# Designing a minibinder against an SRPBCC family protein

The target is an SRPBCC family protein from Chloroflexota, possibly one domain of a longer chain. Its binding site combines an exposed strand edge, a helical stretch rich in basic residues, and a largely hydrophobic patch.

Target sequence: MAEVDLRLFIDAPPERVWEIISDLSGQERWMEDVACLDIVSEVKNGQGAVLDLTSQLFGLPLIHDVMEITKWDAPRELGVVHRGQFTGTAYFRLDSASGGTIFTWFEEFEPPLGPLGELGFALLVGPHLRRVWSKSMRNVKRLAEAGASETAAP

The starting binder has 66 residues, forming an extended N-terminal segment and three helices: GVVIVDDDGPEAEYAEMSEAEKFILEVGTVLYFALVDPNASPEQRRRMADFIERRTPEYEEAVRRQ

Binder V3 and V5 make backbone hydrogen bonds with the target strand at D5 to R7. Helix 1 faces target R131 and R138, while helices 2 and 3 cover the patch around target F58, L62 and V125.

All structures and binding effects here come from computation, not experiment. Each variant is built on and compared with the best design so far, called the working design.

## E26→D

What does E26→D, a shorter acid in helix 2, do? It is predicted to be neutral and is not kept. Binder E26 rests against target F58, but the variant's pose is too uncertain to say what aspartate touches.

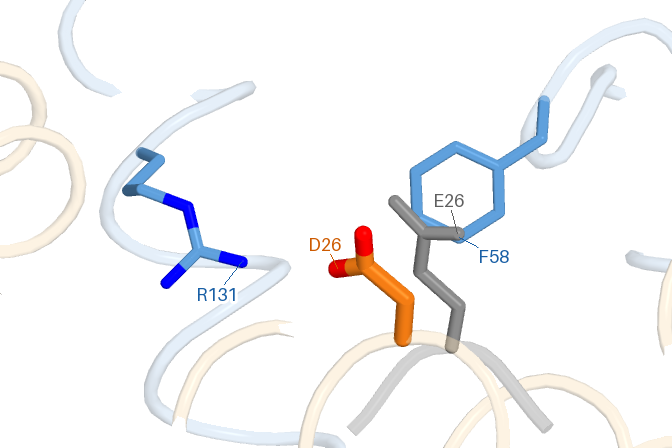
E26→D near target F58 and R131, with the old side chain gray, the new one orange and target residues blue. In every panel, a dashed line is a polar contact in that particular model; the text follows the consensus of the predictions, so the two can differ.

## D6→N + Y32→M + D37→I

How does the binder take D6→N + Y32→M + D37→I? Predicted binding is about the same, and the working design stays. In helix 2, methionine keeps the tyrosine's contacts with target G120 and V125 but loses F86 and the hydrogen bond to G117. Binder I37 cannot hydrogen-bond to target Q85, though binder Q44 now does, so losses and gains may cancel.

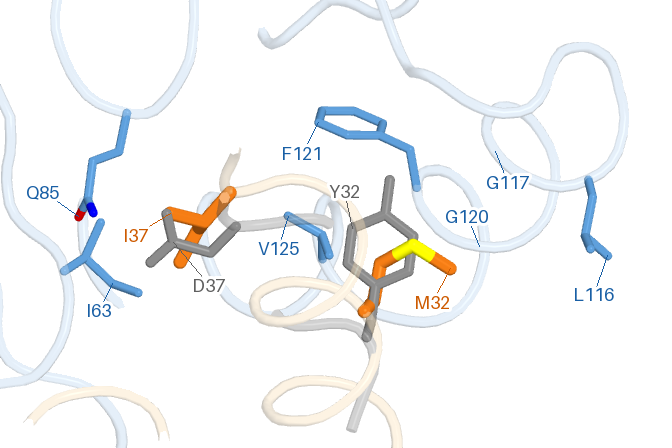
Y32→M and D37→I with target Q85, G117, G120 and V125.

## V2→Q

Does V2→Q matter at the strand edge? Predicted affinity holds level, so valine stays. Glutamine touches the same target residues, D5 and R7, and adds a hydrogen bond to D5. Near a chain end, such a bond may be worth little more than one to water.

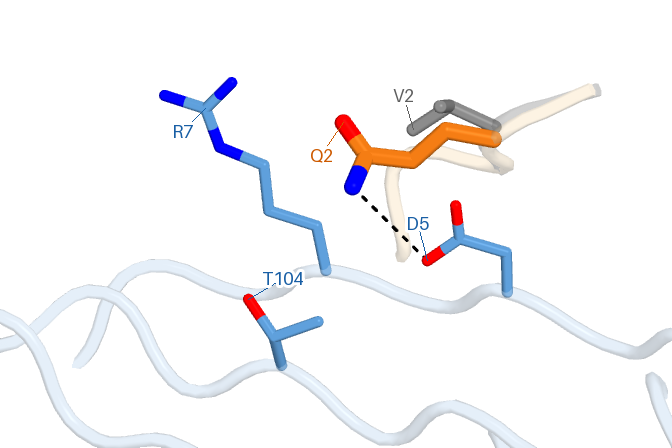
V2→Q beside target D5 and R7.

## P10→L

What follows from P10→L in helix 1? Predicted binding is much stronger, and this becomes the working design. Proline touches only target R131, whereas leucine also reaches R130. Arginine's charged tip sits on a hydrocarbon stem, which probably offers leucine a nonpolar surface. Further along, binder T29 gains a hydrogen bond to the backbone of target L124.

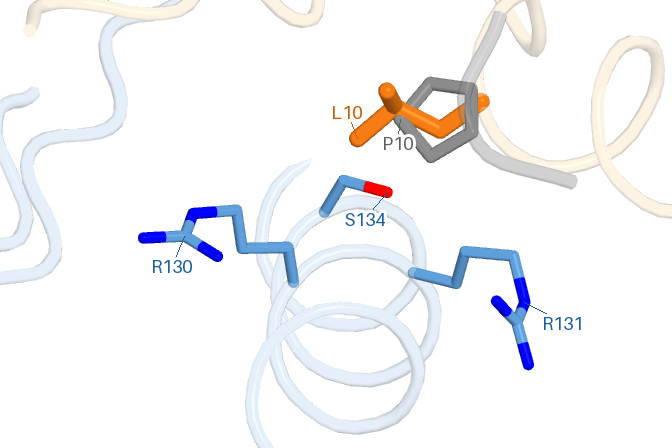
P10→L with target R130, R131 and S134.

## D6→E

What comes of D6→E in the N-terminal segment? It is predicted to be neutral and is set aside. Both acids touch target L8 and hydrogen-bond to the backbone of F9. Glutamate also lies against F9, with no evident benefit.

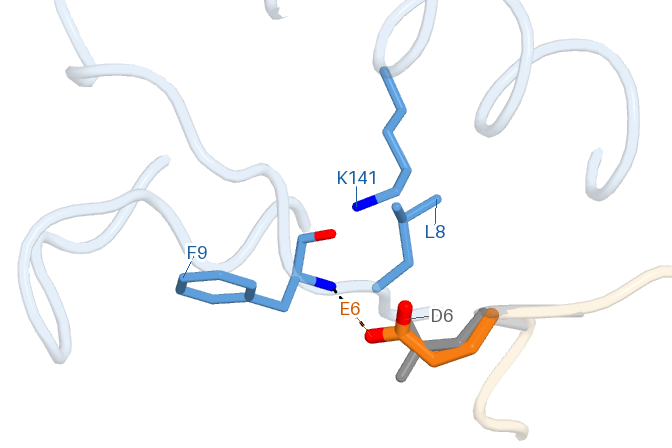
D6→E beside target L8, F9 and K141.

## D6→L + E11→Y + Y32→N

Where does D6→L + E11→Y + Y32→N lead? Predicted affinity falls sharply, and the variant is dropped. It has no reliable pose, but it replaces the acid bonded to target F9, the acid paired with target R138, and the ring covering target G117, G120, F121 and V125. Any of these losses could contribute.

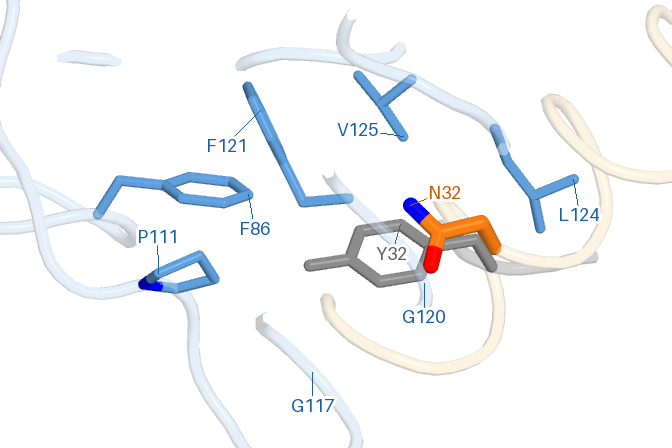
Y32→N, overlaid on the working design's pose, with target G117, G120, F121 and V125.

## I4→V + E11→P + R47→E

And what of I4→V + E11→P + R47→E? It is predicted to destabilize the complex greatly and is discarded, also without a dependable pose. Binder I4 and R47 only graze the target, so suspicion falls on position 11, where proline cannot form the salt bridge to target R138 and may distort helix 1.

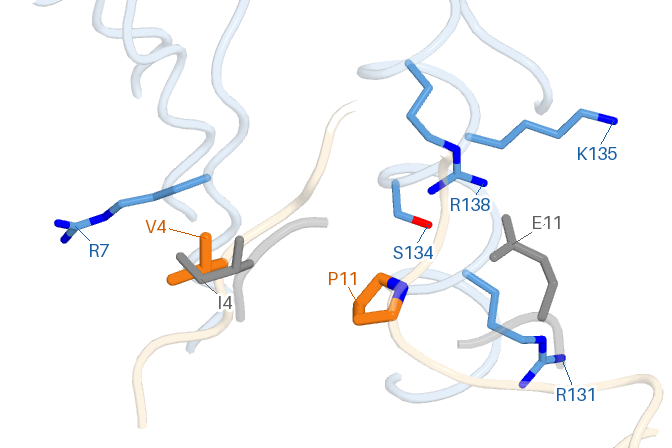
E11→P and I4→V, overlaid on the working design's pose, with target R7, R131 and R138.

## L10→S

How does a small polar residue, L10→S, compare? Predicted binding is weaker, so leucine stays. Serine touches target R131 but not R130, and binder E11 loses its salt bridge to target R138. As with proline, the side chain seems too short to span both arginines.

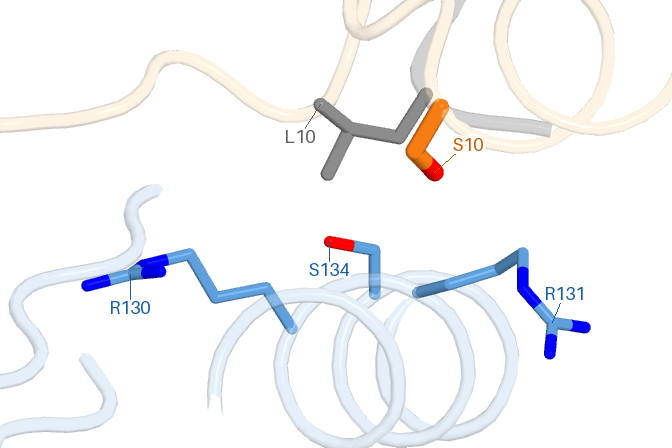
L10→S with target R130, R131 and S134.

## I4→V + E11→D + E13→A

What is the effect of I4→V + E11→D + E13→A? The set is predicted to be deleterious and is not adopted. Binder D11 keeps the salt bridge to target R138 and adds one to K135, position 4 still only brushes the target, and position 13 has no lasting contact. These contacts do not explain the decline.

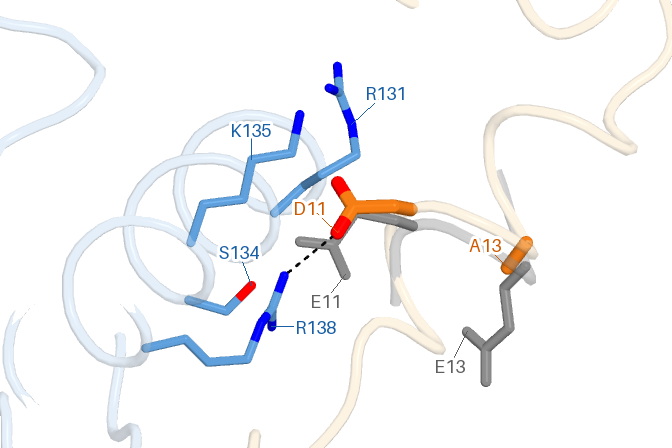
E11→D and E13→A with target R131, K135 and R138.

## D6→E + E26→D + P57→A

What happens with D6→E + E26→D + P57→A? Predicted affinity rises, and all three mutations enter the working design. Binder E6 adds contact with target F9, while D26 stays against target F58 and gains a hydrogen bond to H128. Position 57 is away from the interface, though alanine may steady helix 3. Each acid swap is predicted to be neutral alone in an earlier design, and P57→A is never isolated, so the credit remains shared.

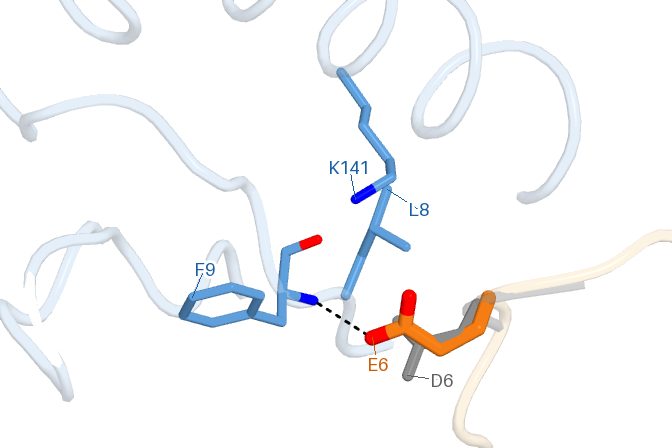
D6→E with target L8, F9 and K141.

## L35→A

How much does L35→A change in helix 2? It is predicted to destabilize the complex, and leucine is retained. Alanine hardly reaches target L113, which leucine lies against. Binder L25 and D26 also lose their hydrogen bonds to target H128, suggesting that leucine helps seat the whole helix.

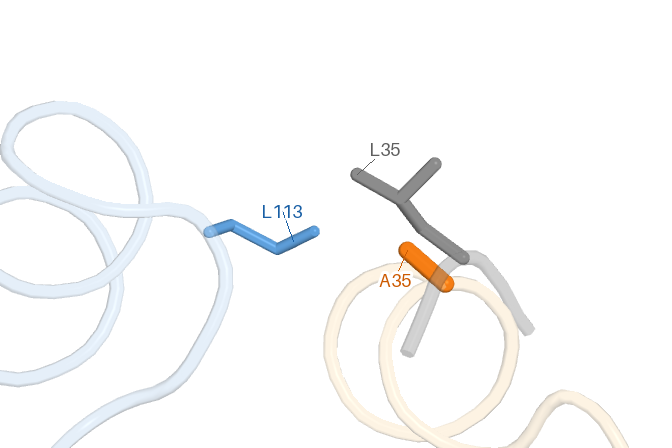
L35→A beside target L113.

## V36→T

Next door, what does V36→T bring? Predicted binding is essentially unchanged, and valine stays. Threonine has a similar branched shape and still meets target P112 and L113. Binder L35 slips away from target L113 at no apparent cost, so that contact alone probably does not explain the previous result.

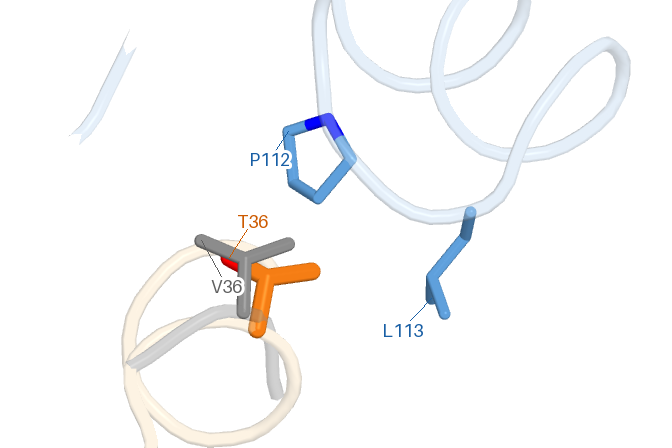
V36→T against target P112 and L113.

## E11→R + Q44→E + R47→N

How does E11→R + Q44→E + R47→N fare? Predicted binding is far weaker, and the working design stands. Binder R11 makes no steady contact, plausibly because target R138 repels it. In helix 3, position 44 loses its hydrogen bond to target H64, and position 47 its bond to the backbone of G59, so the charge reversal cannot take all the blame.

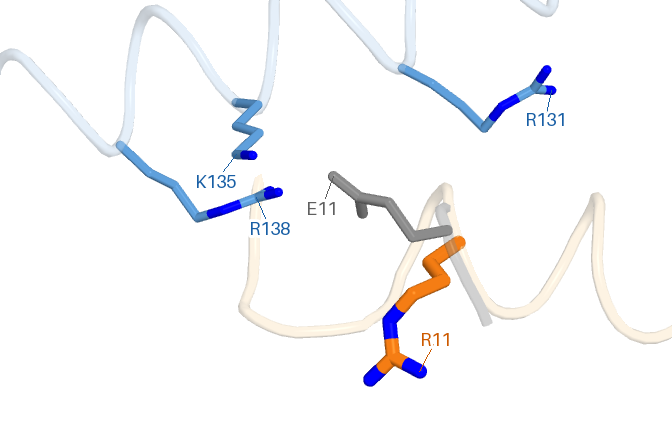
E11→R near target R131, K135 and R138.

## E16→A + V36→T + Q44→L

What results from E16→A + V36→T + Q44→L? The combination is predicted to be beneficial and becomes the working design. Binder L44 trades a hydrogen bond to target H64 for nonpolar contact with P61. Binder A16 stays clear of the target, and T36 keeps valine's contacts. Since V36→T alone is predicted to be neutral, the gain may come from either of the other two.

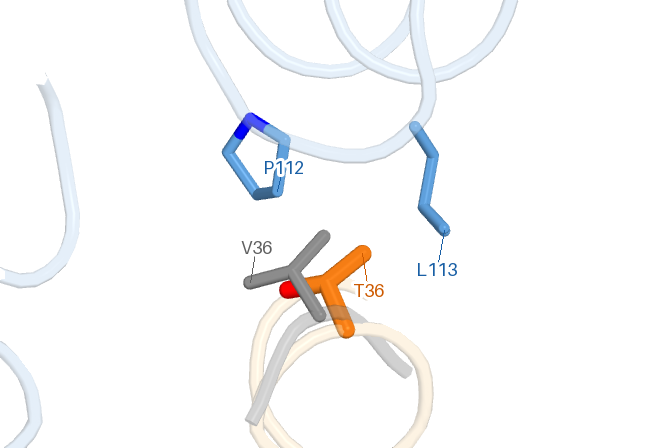
V36→T with target P112 and L113.

## D7→E + G28→P + L44→Y

How does the complex respond to D7→E + G28→P + L44→Y? Predicted affinity drops steeply, and none is carried forward. Binder E7 keeps its backbone bond to target R138, and Y44 adds contact with target L62. P28 presses on target L124, but proline may bend helix 2, where binder L25 and T29 lose hydrogen bonds to target H128 and L124. Binder E11 also switches from target R138 to R131.

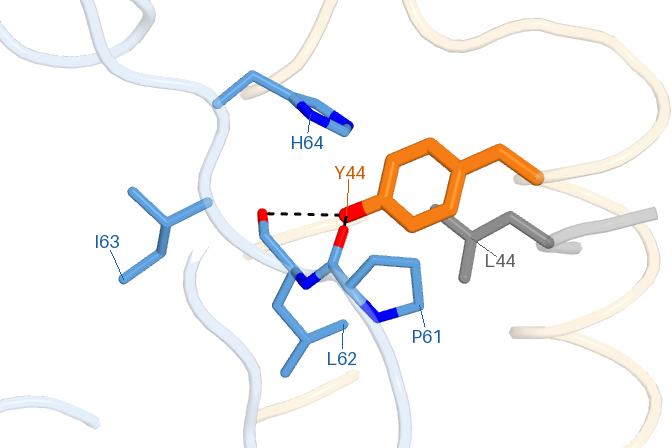
L44→Y beside target P61, L62, I63 and H64.

## G1→Y + E6→W + L44→Y

What about G1→Y + E6→W + L44→Y? This set is predicted to be strongly deleterious and is left behind. Binder Y1 reaches target R130, and Y44 hydrogen-bonds to the backbone of target P61 and L62. However, W6 loses the bond to target F9, and binder M48 leaves target L62. The large rings may disturb existing contacts, though their effects cannot be separated.

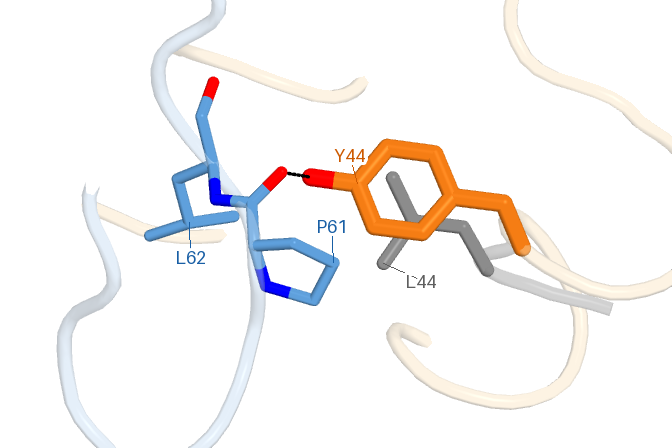
L44→Y with target P61 and L62.

## L25→F + F33→L + R47→P

What do L25→F + F33→L + R47→P do together? They are predicted to destabilize the complex severely, so the working design remains. Binder F25 touches more of the target helix but loses the backbone bond to H128, while L33 keeps phenylalanine's partners. P47 gives up the hydrogen bond to target G59 and may disrupt helix 3.

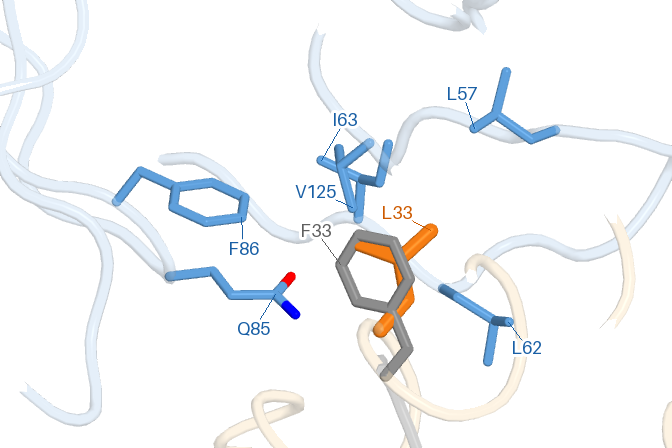
F33→L among target L62, I63, Q85, F86 and V125.

## F33→I + L44→R + M48→E

How does F33→I + L44→R + M48→E turn out? Predicted binding is weaker, and the variant is not kept. Binder I33 retains target I63 but loses L62, F86 and V125. R44 shifts from target P61 to L62, which E48 scarcely touches. Less bulk and more charge probably suit this hydrophobic patch poorly.

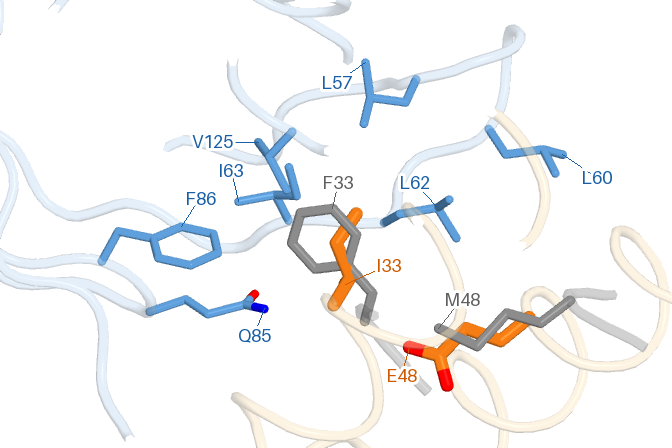
F33→I and M48→E with target L62, I63, F86 and V125.

## What the predictions favor

The best design carries D6→E + P10→L + E16→A + E26→D + V36→T + Q44→L + P57→A. Its modelled interface is confident, and its predicted binding is much stronger than at the start.

Final sequence: GVVIVEDDGLEAEYAAMSEAEKFILDVGTVLYFALTDPNASPELRRRMADFIERRTAEYEEAVRRQ

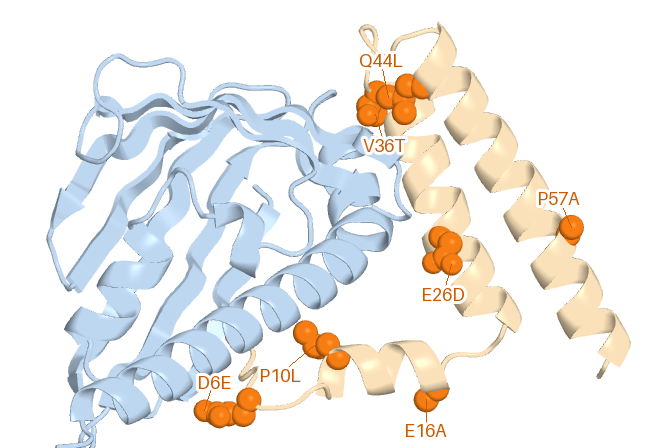
The final complex, with the target pale blue, the binder pale orange and side chains that differ from the start as orange spheres.

Along the target strand, the predictions favor backbone pairing through binder V3 and V5, with an acid at position 6. Against the basic helix they favor leucine at binder position 10, the clearest single gain, spanning target R130 and R131. Glutamate at 11 pairs with target R138, and every variant replacing it fares worse, although each carries other mutations.

Over the hydrophobic patch, the favored binder has aromatic residues at 32 and 33, leucine at 35, and nonpolar L44, M48 and F51. Binder L25, D26 and T29 add hydrogen bonds to target H128 and L124, while position 36 accepts valine or threonine.

The predictions argue against shrinking binder L10 or L35. With less certainty, since these mutations come in groups, they discourage prolines within the contacting helices, tyrosine at 44, positive charge facing target R138, and new charges against target L62.